User: The target is a PhzF family phenazine biosynthesis protein from Actinomycetes.

Target sequence: MRRPTAREIGLVLPALGLGHETPAPGARVASAGRPRLLVPIAARPALDALVPDFDRLRAACDELGLLGAYVHTPPTGEGHLAARLFAPSIGVPEDIANANSTACLAAHLAGHGVTEIAVDMGDALGAPSTITATARQDAVGPAVRVGGTAAVGRTVALPRT

Starting minibinder: MSNYKLTEEDKRLIRDFVEGKSSSFRDLLRKMGVDLEDIDIMVLEFEFPDGTKYYLNIGGESFEIDEKIFERLIKS

The predicted pose of the binder on its target:
């Protein structure tokens, strides 16, 4: 896990509609397979209002070698937050729910003392879900347990496109 | 810290370890020529509705592992 470069911020944030003046001091590049940009956003209304330029975001992510951008609110005192994953480079303009990106966030937040999170994803696509994650440090590195609701399309709900 | 990038030989060694064809995780790191502190490692347990799956994320790549390998990793 590393800090993003100025170029990564300067290409990705405008494509998300956040503008270059939006501070990203908490942004991180994290890998679970391909790397992705974890982007903090101040509150749920700002997250819900995002309408990324997907062609611009795809071009930025292709140039930078990024899967996409995982935009998330700060956790509440109970560890609850919301997130949206935009990954147009892999043909997924917005993913309903993403366990690997949520695991990356959980590992990051555990370094700051937040070891249990519950992340709402998919509301913008009409397929709300909650992904839970717990993180701890083990002998070989961070260990993350990820659970969630069946609304991610494995049991009772059909995936949306 | 480390941004060690896996080579194709590294990926082959990791697949052999995951498949139980090699000895230990310490031996894997030795064959790759890396120290534990120089490579990014994350061990994942995913609770899906149709069962639990385990992964080793190492050097920015993800490898599915079975429960036995997972238990060996968290005990070492």
């Amino acid at each position: 896990m590393r800090r993003p470069t100025a170029r990564e911020i300067g290409l990705v944030l405008p494509a998300l509609g956040l503008g270059h003046e939006t501070p990203a001091p908490g942004a991180r590049v994290a890998s679970a397979g391909r790397p992705r940009l974890l982007v903090p956003i101040a509150a749920r209304p700002a997250l819900d209002a995002l309408v990324p330029d997907f062609d611009r975001l795809r071009a930025a992510c292709d140039e930078l070698g990024l899967l996409g951008a995982y935009v998330h609110t700060p956790p509440t005192g109970e560890g609850h937050l919301a997130a949206r994953l935009f990954a147009p480079s892999i043909g997924v303009p917005e993913d309903i729910a993403n366990a690997n990106s949520t695991a990356c966030l959980a590992a990051h937040l555990a370094g700051h003392g937040v070891t249990e999170i519950a992340v709402d994803m998919g509301d913008a696509l009409g397929a709300p879900s909650t992904i839970t994650a717990t993180a701890r440090q083990d002998a070989v590195g961070p260990a993350v347990r990820v659970g969630g609701t069946a609304a991610v399309g494995r049991t009772v709900a059909l995936p949306r496109t | 810290m480390s941004n060690y990038k896996l080579t194709e030989e590294d990926k082959r060694l990791i697949r052999d370890f995951v498949e139980g064809k090699s000895s230990s995780f310490r031996d894997l790191l030795r064959k790759m020529g890396v120290d534990l502190e120089d490579i990014d490692i994350m061990v994942l347990e995913f609770e899906f509705p149709d069962g639990t799956k385990y992964y080793l994320n190492i050097g920015g790549e993800s490898f599915e592992i079975d429960e036995k390998i997972f238990e060996r990793l968290i005990k070492s």

Expert: All structures and outcomes here are computed, with each effect judged at a predicted interface rather than measured.

User: What happens with I to G at binder position 41, plus F to A at 46?

Expert: Both lie in the first strand, with no assignable contacts because the starting design cannot be placed reliably on the target. The pair is predicted to be damaging. Placement stays uncertain, so contacts cannot explain why, and the starting design remains the baseline.

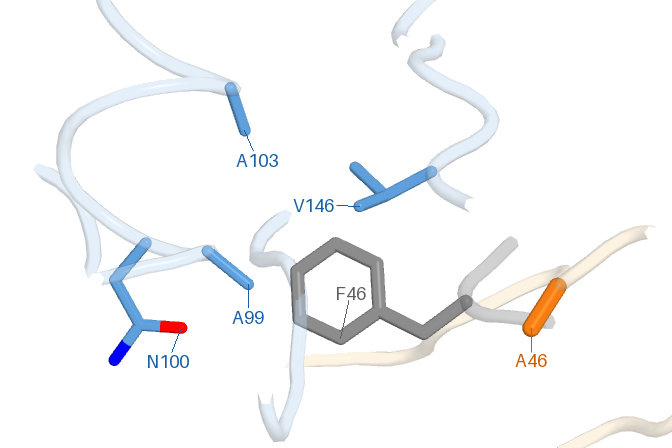
F to A at binder position 46 near target A99, N100, A103 and V146, with the old side chain gray, the new one orange and target residues blue. The close-ups each come from a single predicted structure, whose polar contacts are dashed; the text follows the consensus of the predictions, so the two can differ.

User: And S to I at position 62?

Expert: Binder S62, in the third strand, likewise has no dependable contacts. This mutation is predicted to boost binding greatly and becomes the baseline. The binder now has a credible placement, with I62 grazing target A32, G33 and N100. Such light contact hardly explains the gain, though isoleucine's preference for strands may steady the binder's sheet.

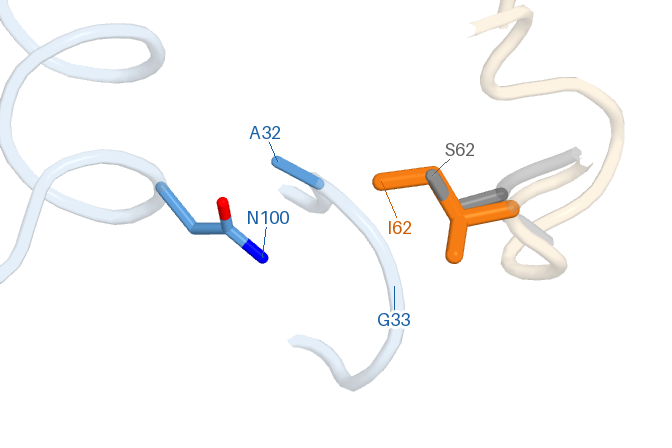
S to I at binder position 62, near target A32, G33 and N100.

User: What about E to Y at position 45?

Expert: Binder E45, in the first strand, lies against target R145 and forms backbone hydrogen bonds with target V144 and V146. Tyrosine is expected to reduce affinity sharply. It keeps those contacts, rests against target V144 and hydrogen-bonds to target R136, but binder F46 loses touch with target N100. The bulky ring may shift the strand.

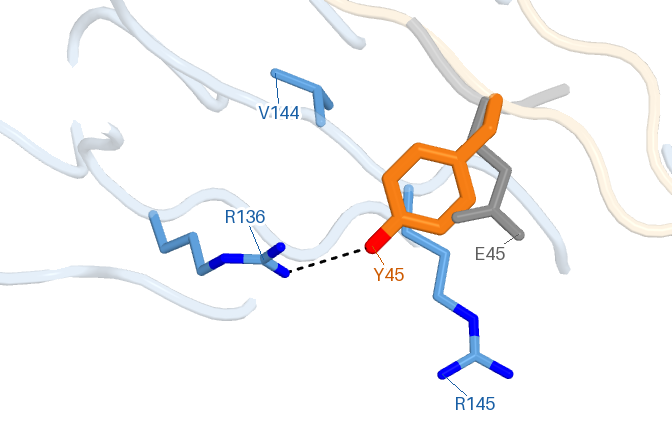
E to Y at binder position 45, near target R136, V144 and R145.

User: How does E to F at 45 compare?

Expert: Replacing the same glutamate beside target R145 is predicted to be strongly deleterious. Phenylalanine keeps the backbone bonds and touches target V144 and R145, while binder F46 again loses target N100. That implicates the aromatic ring more than tyrosine's hydroxyl.

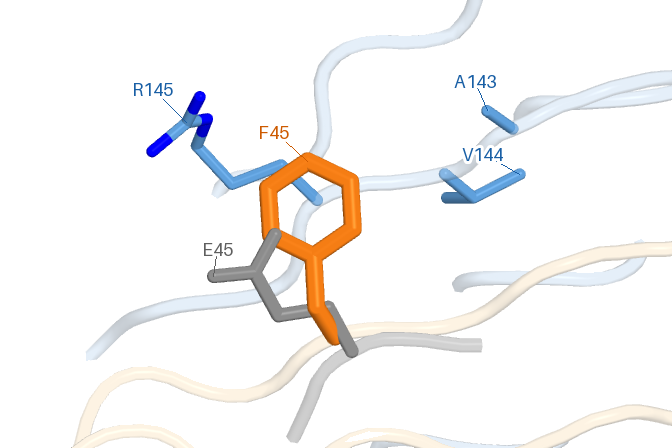
E to F at binder position 45, near target A143, V144 and R145.

User: What does F to N at position 46 do?

Expert: Binder F46 nestles against target A99 and N100, in a helix, and V146, in a strand. Asparagine is predicted to diminish binding greatly. It only skims those residues, and although binder F48 gains contact with target A99, V146 and G147, a small polar side chain probably cannot replace the ring on this largely nonpolar patch.

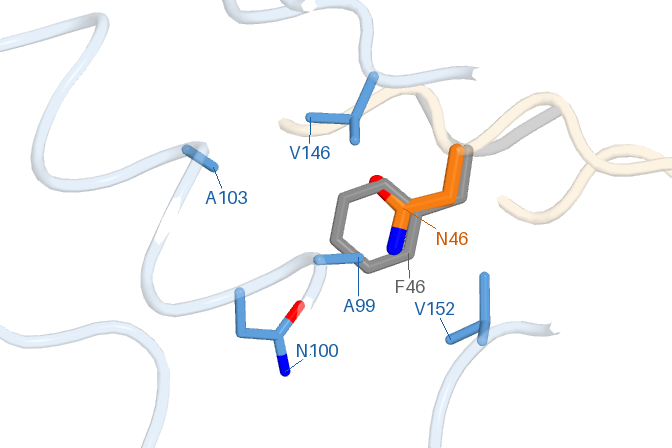
F to N at binder position 46, near target A99, N100 and V146.

User: Suppose E to D at 45 comes with F to M at 46?

Expert: In the baseline, these residues pair with the target strand around R145 and cover the patch at target A99. Together the mutations are predicted to be severely damaging, and the binder's placement becomes unreliable. Aspartate suits strands poorly and methionine lacks a ring, but neither can be singled out.

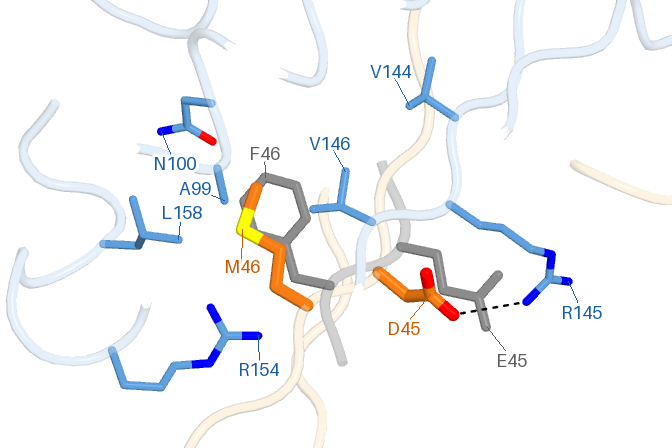
E to D at binder position 45 and F to M at 46, near target A99, N100, R145 and V146.

User: And V to I at position 43?

Expert: Binder V43, also in the first strand, touches target A143 and makes backbone hydrogen bonds with target P142 and V144. Isoleucine is expected to enhance affinity and joins the baseline. It retains those contacts and reaches target V140, so its extra carbon probably buries more nonpolar surface while preserving the strand.

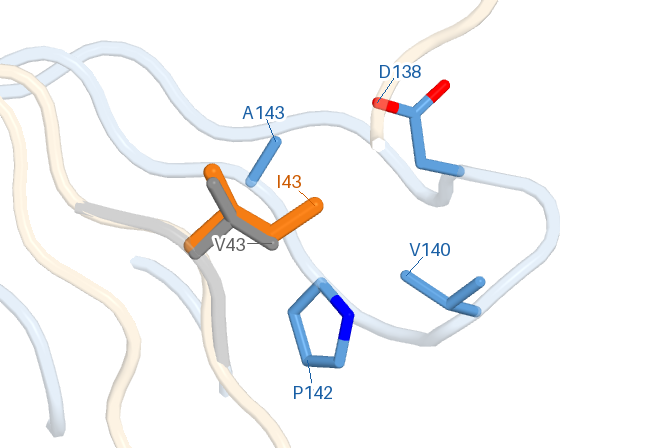
V to I at binder position 43, near target V140, P142 and A143.

User: What about E to A at 47 with N to S at 57?

Expert: Binder E47 forms a salt bridge with target R145 and a backbone bond with target V146. Binder N57, in the second strand, touches target A32 and hydrogen-bonds to the backbone of target S31 and G33. The combination is predicted to be beneficial, and both mutations carry forward.

A47 keeps only the backbone bond, and S57 keeps target A32 and G33, while binder F48 gains target A99 and G147. Smaller side chains may let the binder settle closer, though neither mutation can be credited alone.

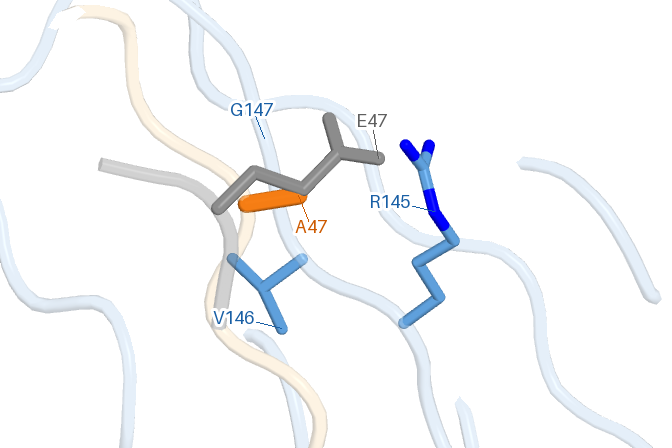
E to A at binder position 47, near target R145, V146 and G147.

User: How does I to D at position 41 fare?

Expert: Binder I41 leans on V140 in a target loop. A large loss of affinity is expected, so the baseline stands. Aspartate still touches that valine, and binder M42 gains target P142, but a charge against a nonpolar side chain likely sheds water without compensation.

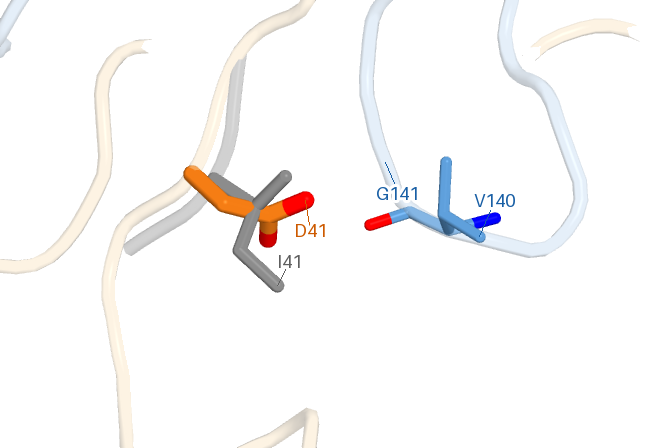
I to D at binder position 41, near target V140 and G141.

User: And L to I at position 36?

Expert: Binder L36 meets target V140 from a loop. The swap is predicted to be neutral and is not kept. Isoleucine preserves the contact, suggesting that either nonpolar shape serves.

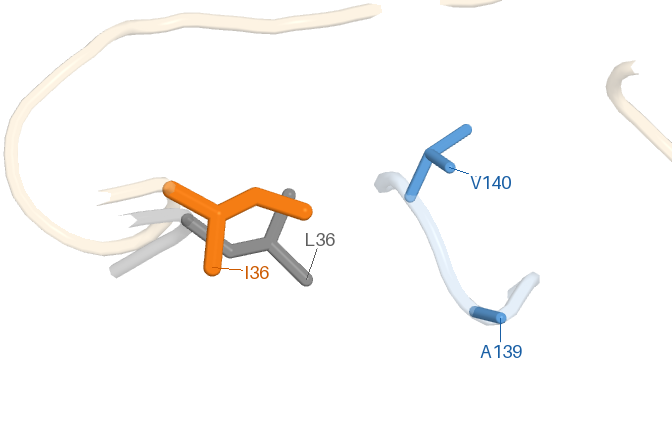
L to I at binder position 36, near target A139 and V140.

User: What about I to L at position 62?

Expert: Binder I62 now rests on target G33. Leucine is predicted to be tolerated, leaving the baseline unchanged. It holds that contact, and binder S57 gains a hydrogen bond to the target S31 backbone. Nonpolar bulk may matter more here than branching.

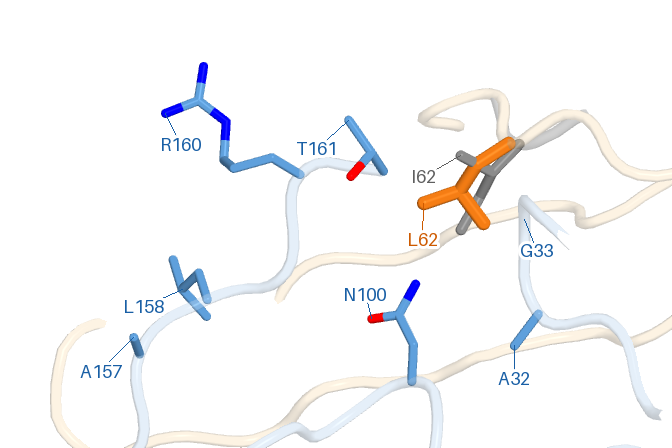
I to L at binder position 62, near target A32, G33 and N100.

User: What follows from R to N at 15 with E to L at 61?

Expert: Binder R15, in the first helix, brushes target P159, while third-strand E61 brushes target G33 and L158. Little change in affinity is expected, and neither is adopted. Binder L61 settles against target L158, and binder N15 and E19 meet target R160, but contacts near the target's chain end seem to add little.

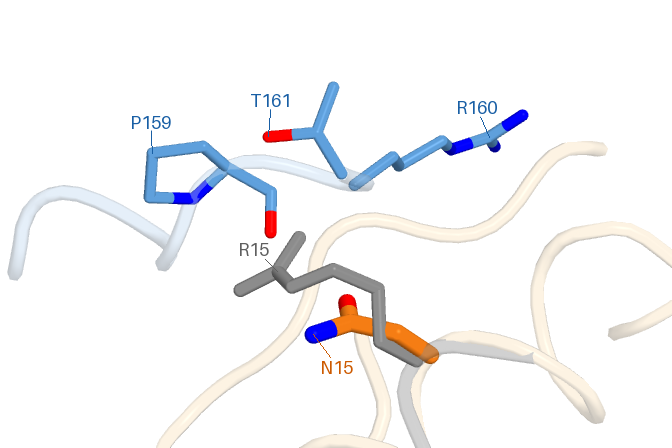
R to N at binder position 15, near target P159, R160 and T161.

User: And F to Y at 46 with L to F at 73?

Expert: Binder F46 covers target A99, N100 and V146, and L73, in the third helix, grazes target V140. This candidate is predicted to be neutral, so the baseline stays. Y46 keeps its partners and hydrogen-bonds to target N100, while F73 sits more firmly on target V140. Binder M42 and I74 also gain target P142 and R136, respectively. Retaining a ring at 46 probably preserves the fit, though the mutations could offset each other.

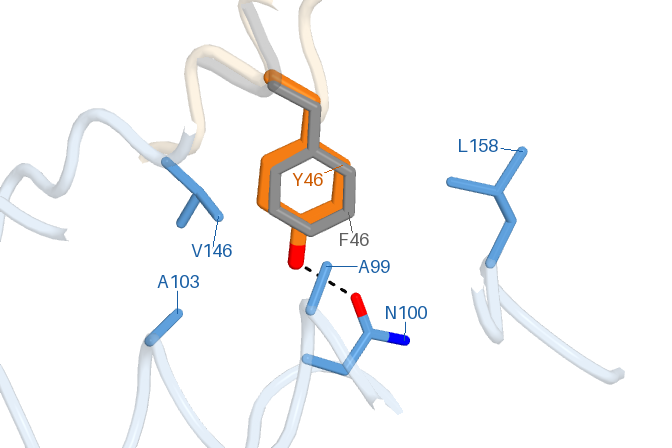
F to Y at binder position 46, near target A99, N100 and V146.

User: Does E to D at position 64 matter?

Expert: Binder E64, in the third strand, has only slight contact with target L158. Aspartate is predicted to be tolerated but is not retained. It makes no lasting target contact, and there was probably little to lose.

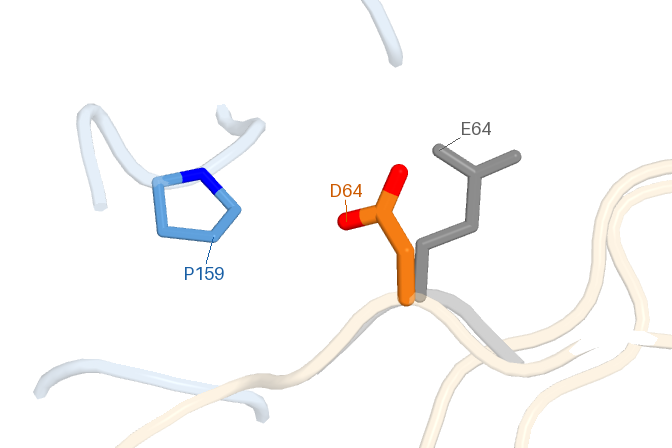
E to D at binder position 64, near target P159.

User: What about L to Y at position 73?

Expert: Binder L73 just reaches target V140. Tyrosine is predicted to diminish binding and is dropped. It presses on that valine, and binder M42 gains target P142, but binder I43 loses its V140 contact. Since phenylalanine is tolerated alongside Y46, the hydroxyl may be what crowds this nonpolar cluster.

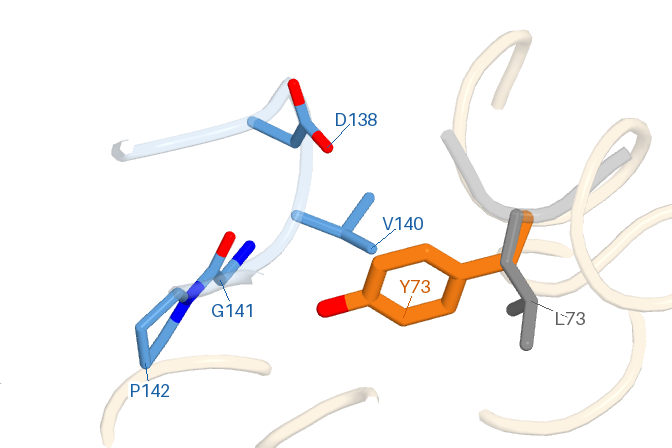
L to Y at binder position 73, near target D138, V140 and P142.

User: And E to R at position 64?

Expert: This reverses the charge of the binder residue that skims target L158. The predicted effect is neutral, and the baseline holds. Like aspartate, arginine finds no steady partner on the target, suggesting charge matters little here.

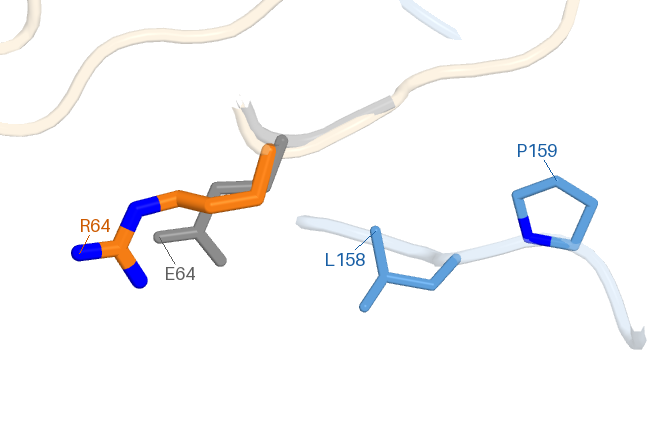
E to R at binder position 64, near target L158 and P159.

User: How about E to I at 45 with G to H at 60?

Expert: Binder E45 now has a salt bridge to target R145 besides its backbone bonds, and binder G60, in a loop, brushes target G33 and R34. The pair is predicted to be tolerated, without replacing the baseline.

I45 loses the salt bridge but keeps the other contacts. H60 hydrogen-bonds to target S31 and touches target P35, while binder F48 loses target A99. Isoleucine may fit the strand better than an aromatic ring does, or histidine may mask a cost.

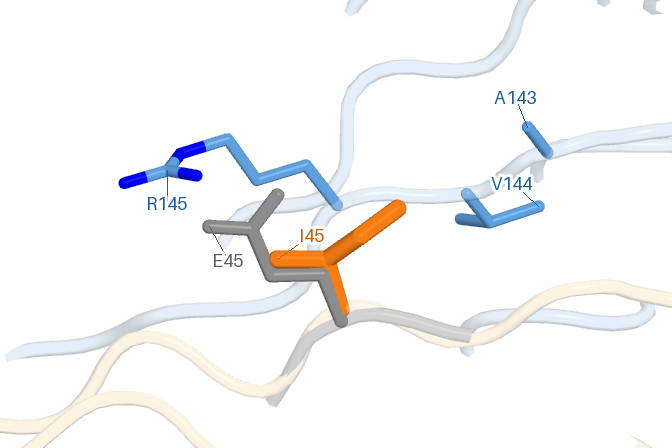
E to I at binder position 45, near target A143, V144 and R145.

User: And R to Q at position 15?

Expert: Binder R15 only lightly meets target P159. Affinity is expected to stay about the same, and the mutation is not kept. Glutamine has no persistent target contact, consistent with a peripheral position.

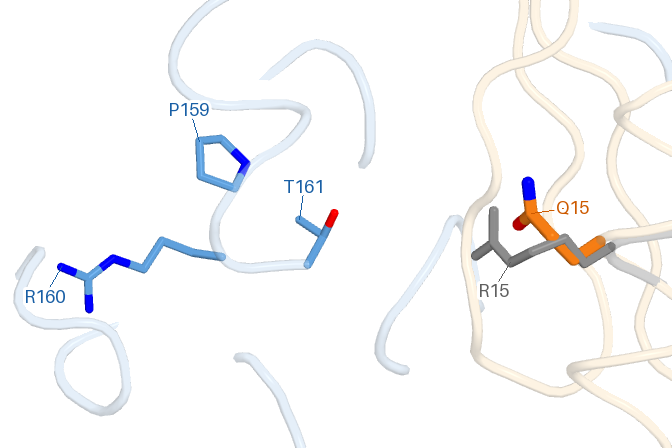
R to Q at binder position 15, near target P159, R160 and T161.

User: Which design is best overall, and what does this target want?

Expert: The best combines S to I at 62, V to I at 43, E to A at 47 and N to S at 57. It is predicted to bind far better than the start, with a confidently modelled interface.

Final sequence: MSNYKLTEEDKRLIRDFVEGKSSSFRDLLRKMGVDLEDIDIMILEFAFPDGTKYYLSIGGEIFEIDEKIFERLIKS

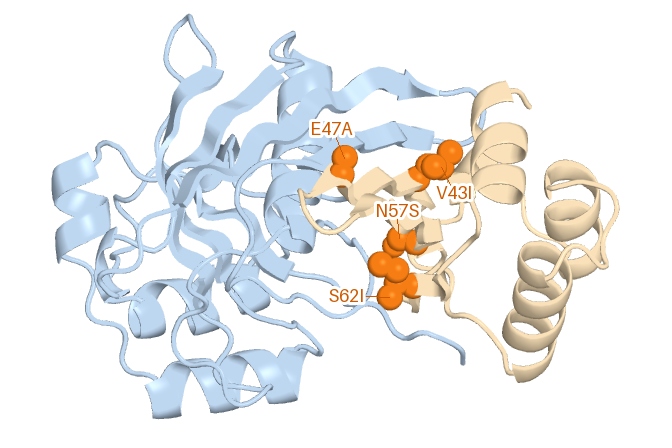
The final complex, with the target pale blue, the binder pale orange and side chains that differ from the start as orange spheres.

The predictions favor a binder strand whose backbone, at positions 43, 45 and 47, pairs with target P142, V144 and V146. Nonpolar binder residues F25, L36, I41 and I43 gather around target V140, with isoleucine preferred over valine at 43. Binder M42 meets target A103, C104 and V144, while an aromatic ring at 46 and F48 cover target A99 and V146.

Glutamate at binder position 45 suits target R145, though its salt bridge may be dispensable. Small residues at 47 and 57 are favored as a pair, as is isoleucine or leucine at 62 beside target G33. Binder positions 15 and 64 appear permissive. The predictions argue against aspartate at 41, aromatic rings at 45, asparagine at 46, aspartate at 45 combined with methionine at 46, and tyrosine at 73.